# Editing a minibinder against an alpha-catulin-like protein

The target was an alpha-catulin-like protein from Ditrysia, and the sequence used may represent a single domain of it. Its site was a helical surface with both nonpolar and charged side chains.

Target sequence: MVSAARALLASVTRVLLLADMVVVRQLLLAKDKVARSLDRLESVSNFAEFVRAFTEFGGGMVELARLTAERRADLRDERRRAQVAAARNVLERSTLMLLTSSKTCLRHPGSASARENRDTVFCQMRRAMDLIHYVVRDGLPGHEEQSHEVVF

Starting minibinder, 70 residues: MRDEDEDDQEELKRQFRRTFRRKFRKADRAFRRRSRRRRRRGSRKRKSKGPVSRFARRLYRAIEEFIEEW

Co-folded model of the target and the binder:
């Protein structure tokens, strides 16, 4: 009886660890897809190119938002939960700003200030994605006592 | 009547709308399935629209405005 209970507990523990690895990997793949979509958006020069690039990017962003919301629910540390929430907010607002800033760039292709404004939005998004990457990897049992975690 | 640029642009606009509508519904369904696990809490407020659904709807509306102004 005791050994059967231990065997069951060990099996449940292994399943939980594997499920966590799948969730984190799925999220990081979605983040990388969004990052590559941003690269394509930087190079668009007309409406048709923009529509195609933004369709991929926007779809990836919605998927990333879903995955980060699900991962946030699994985090126990209130600080990490707050960091993910803040990063999600930045990503969501920046996505809407990207529509507006890209429209300005398309209508005024020679404007350096329009391009600089859009590039600021890209930078904000990349920073928020980096924060999500960092936080979601720390979310589960073996990382709770992180002794070398970067706090700044 | 049949301007190739106009027809192509209208098709792109339709594709734009359709893609986000589909992704919005997919994300909303996936989030609802996960949320059902917690409905045993007594004071659980209705959450027919989670934060992901709200974002997808705002994004879809912003795309409609972008298309209309273009």
């Amino acid at each position: 009886m005791v050994s059967a209970a231990r065997a069951l507990l060990a099996s449940v523990t292994r399943v939980l660890l594997l499920a966590d690895m799948v969730v984190v990997r799925q999220l990081l793949l979605a983040k990388d897809k969004v990052a590559r979509s941003l690269d394509r958006l930087e190079s668009v020069s007309n409406f048709a190119e923009f529509v195609r690039a933004f369709t991929e990017f926007g779809g990836g962003m919605v998927e990333l938002a879903r995955l980060t919301a699900e991962r946030r629910a699994d985090l126990r540390d209130e600080r990490r939960r707050a960091q993910v929430a803040a990063a999600r907010n930045v990503l969501e607002r920046s996505t809407l700003m990207l529509l507006t800033s890209s429209k300005t760039c398309l209508r005024h292709p020679g404007s350096a200030s329009a391009r600089e404004n859009r590039d600021t939005v890209f930078c904000q998004m990349r920073r928020a994605m980096d924060l999500i990457h960092y936080v979601v990897r720390d979310g589960l049992p073996g990382h709770e006592e992180q002794s070398h975690e970067v706090v700044f | 009547m049949r301007d190739e640029d106009e027809d192509d642009q209208e098709e792109l606009k339709r594709q734009f709308r359709r893609t986000f509508r589909r992704k919005f519904r997919k994300a909303d369904r996936a989030f609802r399935r996960r949320s059902r696990r917690r409905r045993r809490r007594g004071s659980r407020k209705r959450k027919s629209k989670g934060p992901v659904s709200r974002f997808a709807r705002r994004l879809y509306r912003a795309i409609e405005e972008f298309i209309e102004e273009w």

All structures and effects on binding described here were computed, with none measured in an experiment.

The binder met the target with two helices. Each design was made from the best sequence so far, called the parent sequence, and compared with it. All edits were to the binder.

## Design 1: K13→E/F66→Q

K13→E/F66→Q was expected to hurt binding badly. In the parent sequence, binder K13 lay against target F47, while F66 on helix 2 sat among target F47, F50, L99 and K103. The variant could not be placed reliably on the target. A polar glutamine probably suited that largely nonpolar patch poorly, although the charge reversal at position 13 may have contributed.

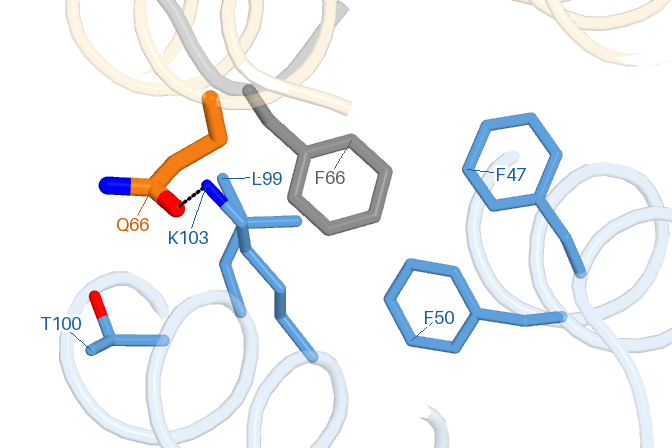
F66→Q is shown with the old side chain in gray, the new one in orange, and target F47, F50, L99 and K103 in blue. Here and below, any dashes link polar atoms that lie close in one sampled model; some don't hold up in repeat predictions, and the text doesn't count them.

## Design 2: F16→N/F20→R/A62→F

F16→N/F20→R/A62→F was also predicted to hurt greatly. On helix 1, F16 had covered target V51, F54 and T55, and F20 had covered target F54, T55 and G58. Binder A62 had only grazed target L96 and L99. No dependable bound arrangement emerged, perhaps because polar groups replaced the rings on helix 1, or because the new ring crowded helix 2.

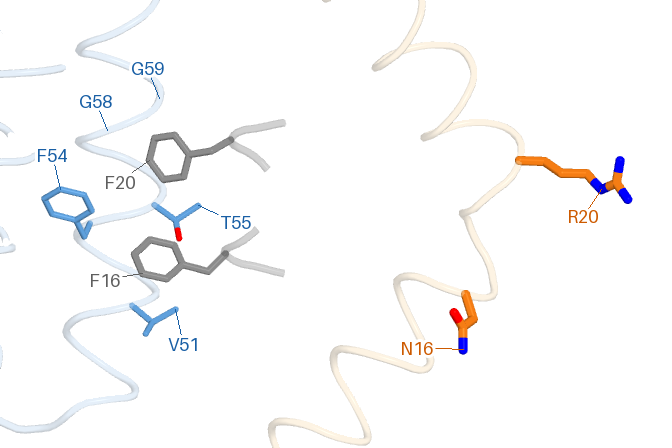
F20→R and F16→N appear near target V51, F54, T55 and G58, with the variant overlaid on the parent's pose.

## Design 3: Q9→K/F16→I/K23→A

Q9→K/F16→I/K23→A, all on helix 1, was expected to help substantially. Binder K9 gave up the glutamine's contact with target F47, and I16 kept target T55 but not V51 or F54. Where binder K23 had met target G59, A23 rested on target V62. Elsewhere, binder L12 reached target R52, and binder K26 formed a salt bridge with target E63, though close to the like charge of target R66.

Smaller side chains may have let helix 1 settle more favorably, but some packing was also lost, and no edit could be credited alone. All three were carried into the new parent sequence.

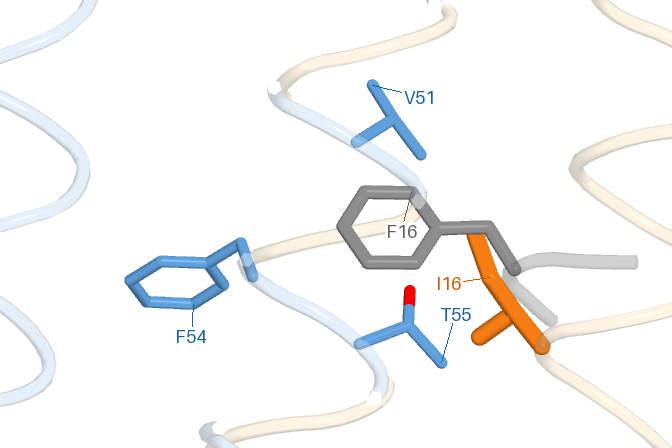
F16→I is shown beside target V51, F54 and T55.

## Design 4: R58→I/I63→A

For R58→I/I63→A, the prediction was that binding would be badly hurt. On helix 2, R58 had leaned on target L96 and I63 on target F54. The variant's placement was uncertain. Alanine may have been too short to cover target F54, but its effect could not be separated from the loss of the long arginine.

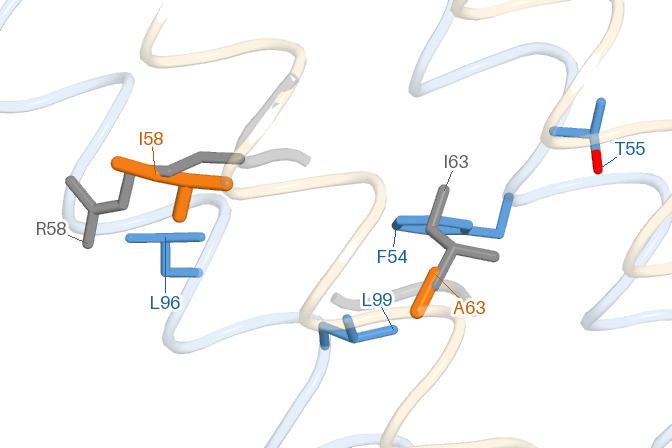
I63→A and R58→I are shown with target F54, T55, L96 and L99.

## Design 5: T19→Y/F66→W/E69→G

T19→Y/F66→W/E69→G was expected to hurt severely. Binder Y19 stayed on target T55. Binder W66 kept the phenylalanine's partners, reached target L106 and hydrogen-bonded to the backbone of target L99. Binder G69 retained a backbone hydrogen bond to target R107 but lost the salt bridge with target K103, and the bridge from binder R33 to target E70 also disappeared.

The tryptophan's extra contacts did not make a better design. Lost charge pairing, or glycine's tendency to loosen a helix, may have outweighed them.

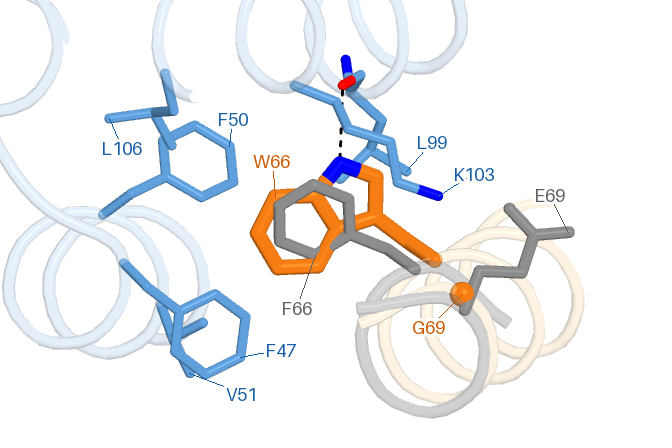
F66→W and E69→G are shown near target F47, F50, L99, K103 and L106.

## Design 6: A30→K/F55→K

With A30→K/F55→K, predicted binding was hurt considerably. Binder F55 had spanned target M61, V62, E92 and T95, whereas K55 held only E92, with which it formed a salt bridge. Binder A30 had skimmed target E70, and K30 now brought a positive charge against target R66. The new bridge apparently could not repay the lost nonpolar packing and the likely repulsion.

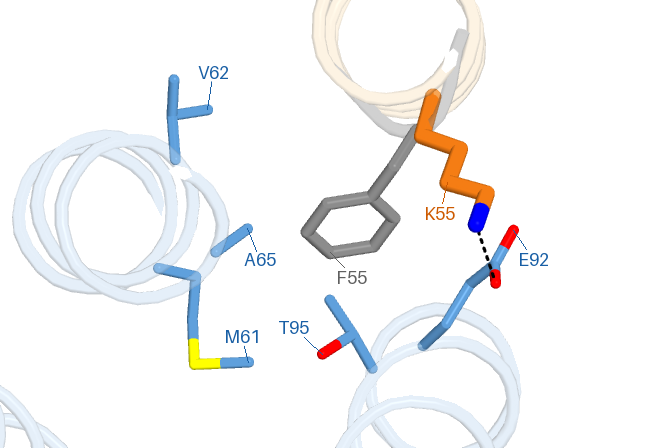
F55→K is shown among target M61, V62, A65, E92 and T95.

## Design 7: T19→L/F20→Q

T19→L/F20→Q was expected to hurt. Binder L19 met target T55 as threonine had, but Q20 only brushed T55 and lost the ring's contact with target G58. Binder Q15 gained a hydrogen bond to target R52, while binder A23 and I67 came away from target V62 and F47, respectively. Glycine leaves a hollow on a helix surface, which phenylalanine plausibly filled better than glutamine.

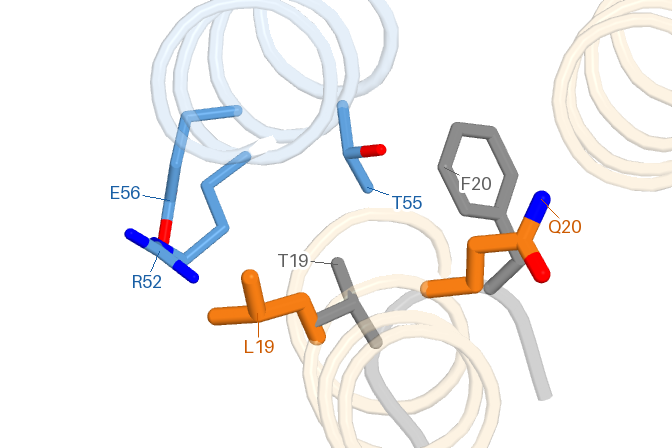
T19→L and F20→Q appear near target R52, T55 and E56, with the parent binder overlaid on the new pose.

## Design 8: F20→L/F55→L

The pair F20→L/F55→L was predicted to hurt by a wide margin. The parent's rings had rested on target G58 and on the patch around target M61 and V62, and without them no trustworthy complex was obtained. Since leucine is also nonpolar, ring size or flatness seemed to matter at one or both positions.

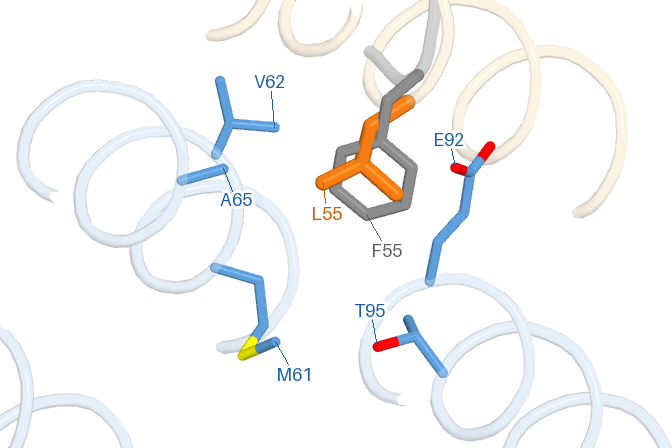
F55→L is shown against target M61, V62, A65, E92 and T95.

## Design 9: Q15→A/I16→S

Q15→A/I16→S hurt modelled binding. Binder Q15 had made only glancing contact with target R52, and A15 had no lasting partner. Binder position 16 moved from target T55 to F47 and V51, while binder L12 lost target V51 and R52, and binder T19 lost target T55. This pattern suggested that helix 1 had shifted, possibly for want of isoleucine's bulk.

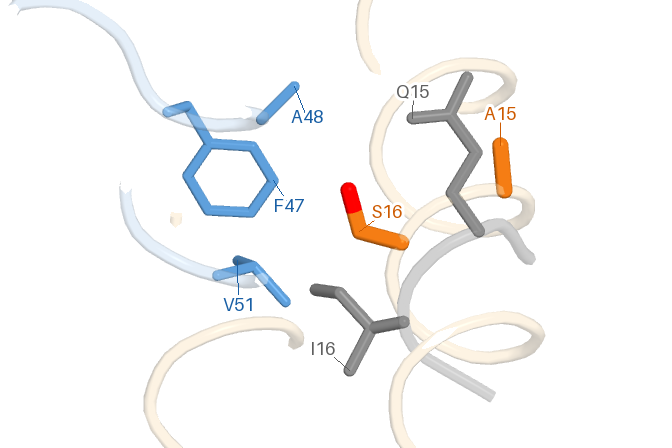
I16→S and Q15→A appear near target F47, A48 and V51, with the parent binder overlaid on the new pose.

## Design 10: T19→V/L59→V/F66→W

Together, T19→V/L59→V/F66→W were expected to hurt greatly. Binder T19 had touched target T55, binder L59 had reached target F54, G58 and T95, and binder F66 had filled the patch around target F50. The new contacts could not be assigned reliably. Valine is shorter than leucine and less suited to a helix, which offered one explanation. Tryptophan at 66, shared with design 5, was another suspect.

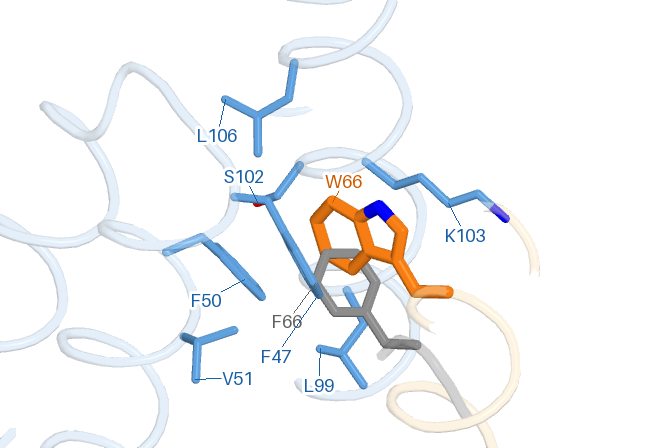
F66→W is shown among target F47, F50, V51, L99, K103 and L106.

## Design 11: V52→Q/R58→F/F66→V

V52→Q/R58→F/F66→V hurt heavily in the prediction. Binder V52 had sat against target A65 and R66, and binder R58 against target L96. The variant found no convincing position on the target. Valine at 66 was probably too small to stretch from target F47 to L99 as phenylalanine had, though the other edits could also have been responsible.

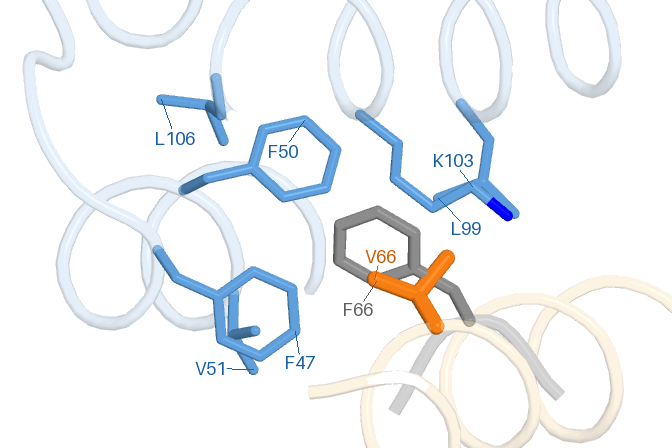
F66→V is shown with target F47, F50, V51, L99 and K103.

## Design 12: K26→L/A27→D/A56→F

K26→L/A27→D/A56→F was expected to hurt sharply. Binder L26 lost the salt bridge to target E63, and D27 formed no stable pair with target R66, which the alanine had grazed. Binder F56 added target M61 to the alanine's contact with V62, but binder F55 lost that same V62 and binder V52 lost target R66. The added ring may have displaced its neighbors.

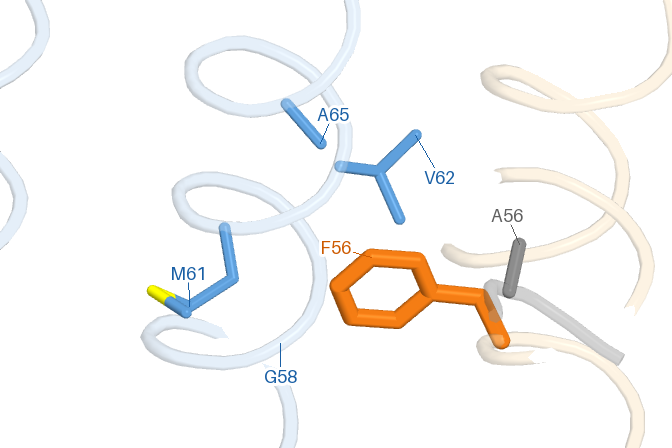
A56→F is shown beside target G58, M61, V62 and A65.

## Design 13: F55→W/I63→T

F55→W/I63→T was expected to help. Binder W55 kept target M61, V62, E92 and T95 and extended to A65, while binder T63 stayed against target F54. At target E70, packing by binder R34 appeared and the salt bridge from binder R33 was lost.

The broader ring may have covered its patch more fully, with threonine preserving isoleucine's branched shape, but neither edit was tested alone. Both entered the parent sequence.

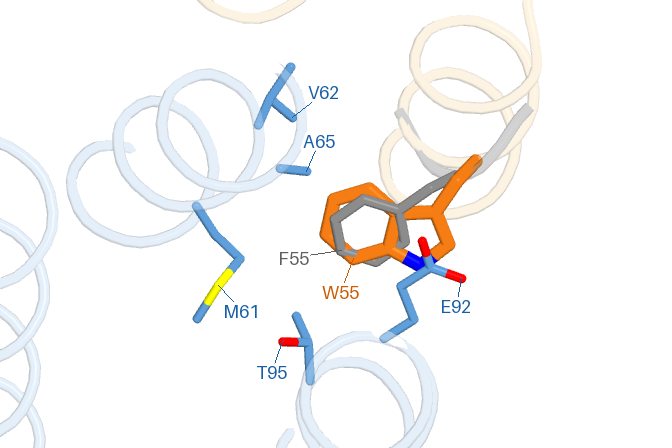
F55→W is shown among target M61, V62, A65, E92 and T95.

## Design 14: F24→L/R41→K

F24→L/R41→K was predicted neither to help nor to hurt, and was not kept. Binder position 24 on helix 1 and position 41 in the loop had no persistent target contact before or after, which probably explained the tolerance.

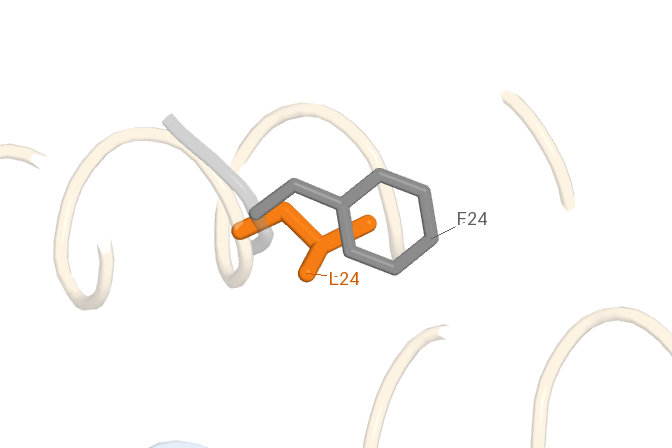
F24→L is shown with no target residue near enough to be drawn.

## Design 15: R34→F/R44→E/I67→V

R34→F/R44→E/I67→V left expected binding about the same. Binder R34 had touched target E70 and formed a salt bridge with target D74, whereas F34 lay on target A73. Binder loop position 44 still had no regular partner, and V67 kept isoleucine's contacts with target F47 and V51. The bridge at this end of the site seemed replaceable, and the parent sequence was retained.

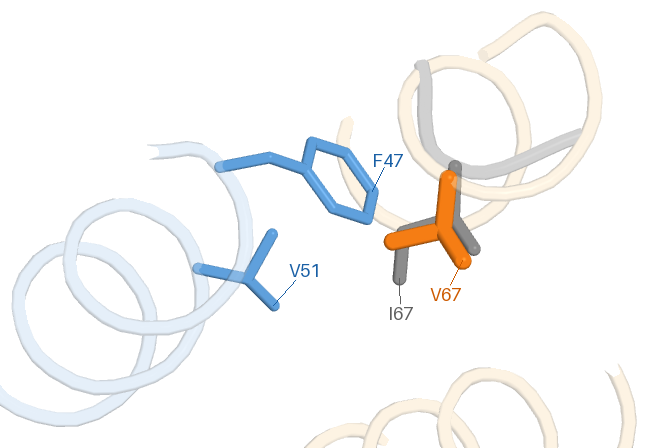
I67→V is shown next to target F47 and V51.

## Design 16: Q15→I/A56→K/W70→V

Q15→I/A56→K/W70→V was expected to hurt a great deal. The binder's terminal W70 had lain across target F47, K103, L106 and R107, its A56 had faced target V62, and its Q15 had just brushed target R52 and T55. The variant's binding mode was unresolved. Removing the broad ring and putting a long, charged side chain beside target V62 were both plausible causes.

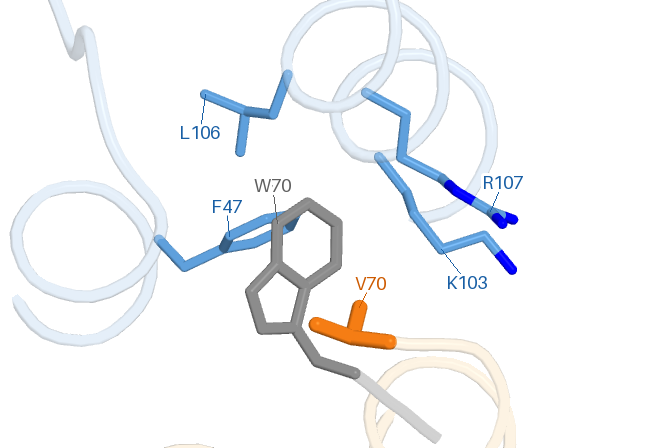
W70→V is shown with target F47, K103, L106 and R107.

## Design 17: E6→R/K26→R/W55→F

After E6→R/K26→R/W55→F, predicted binding was essentially unchanged, and the edits were not adopted. Binder position 6 remained without a stable contact. Like the lysine, binder R26 paired with target E63 near target R66. Binder F55 lost target A65 but kept the rest of the patch. Unless the arginines compensated, phenylalanine served about as well as tryptophan, which cautioned against crediting design 13 to W55 alone.

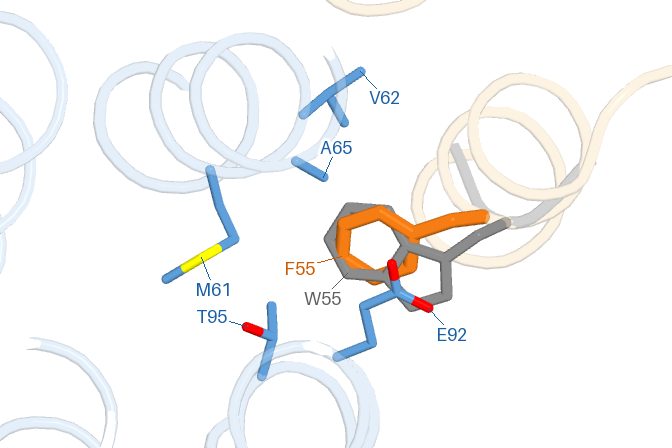
W55→F is shown against target M61, V62, A65, E92 and T95.

## The final sequence

Design 13 was the best overall, carrying Q9→K/F16→I/K23→A/F55→W/I63→T. Together these edits were expected to help greatly relative to the start, and the interface was modelled with confidence.

Final sequence: MRDEDEDDKEELKRQIRRTFRRAFRKADRAFRRRSRRRRRRGSRKRKSKGPVSRWARRLYRATEEFIEEW

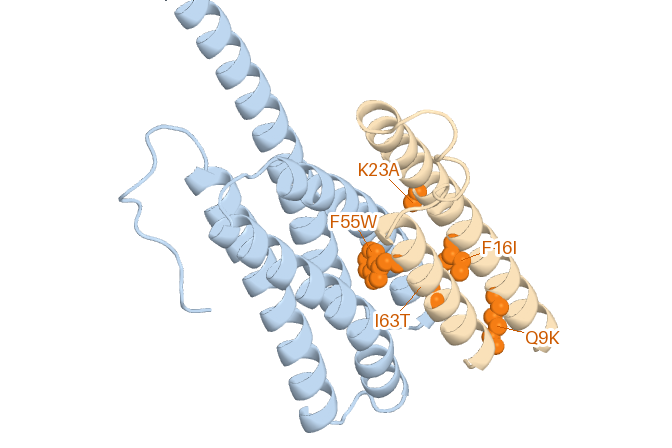
The whole final complex is shown with the target in pale blue, the binder in pale orange and side chains that differ from the start as orange spheres.

## What the target wanted from a binder

Because edits always came in groups, these preferences were inferences. The predictions favored aromatic side chains along the binder's interface: F20 over target G58, tryptophan or phenylalanine at 55 over target M61 and V62, F66 among target F47, F50 and L99, and W70 beside target L106 and R107.

Between the rings, they favored compact or aliphatic residues: isoleucine at binder position 16 against target T55, alanines at 23 and 56 against target V62, and L59 with a branched residue at 63 against target F54. The best designs also paired lysine or arginine at binder position 26 with target E63, and binder E69 with target K103.

The predictions disfavored designs that replaced the interface rings with polar or aliphatic side chains, enlarged binder A56 or F66, put lysine at binder position 30 beside target R66, or removed the salt bridges to target E63 or K103.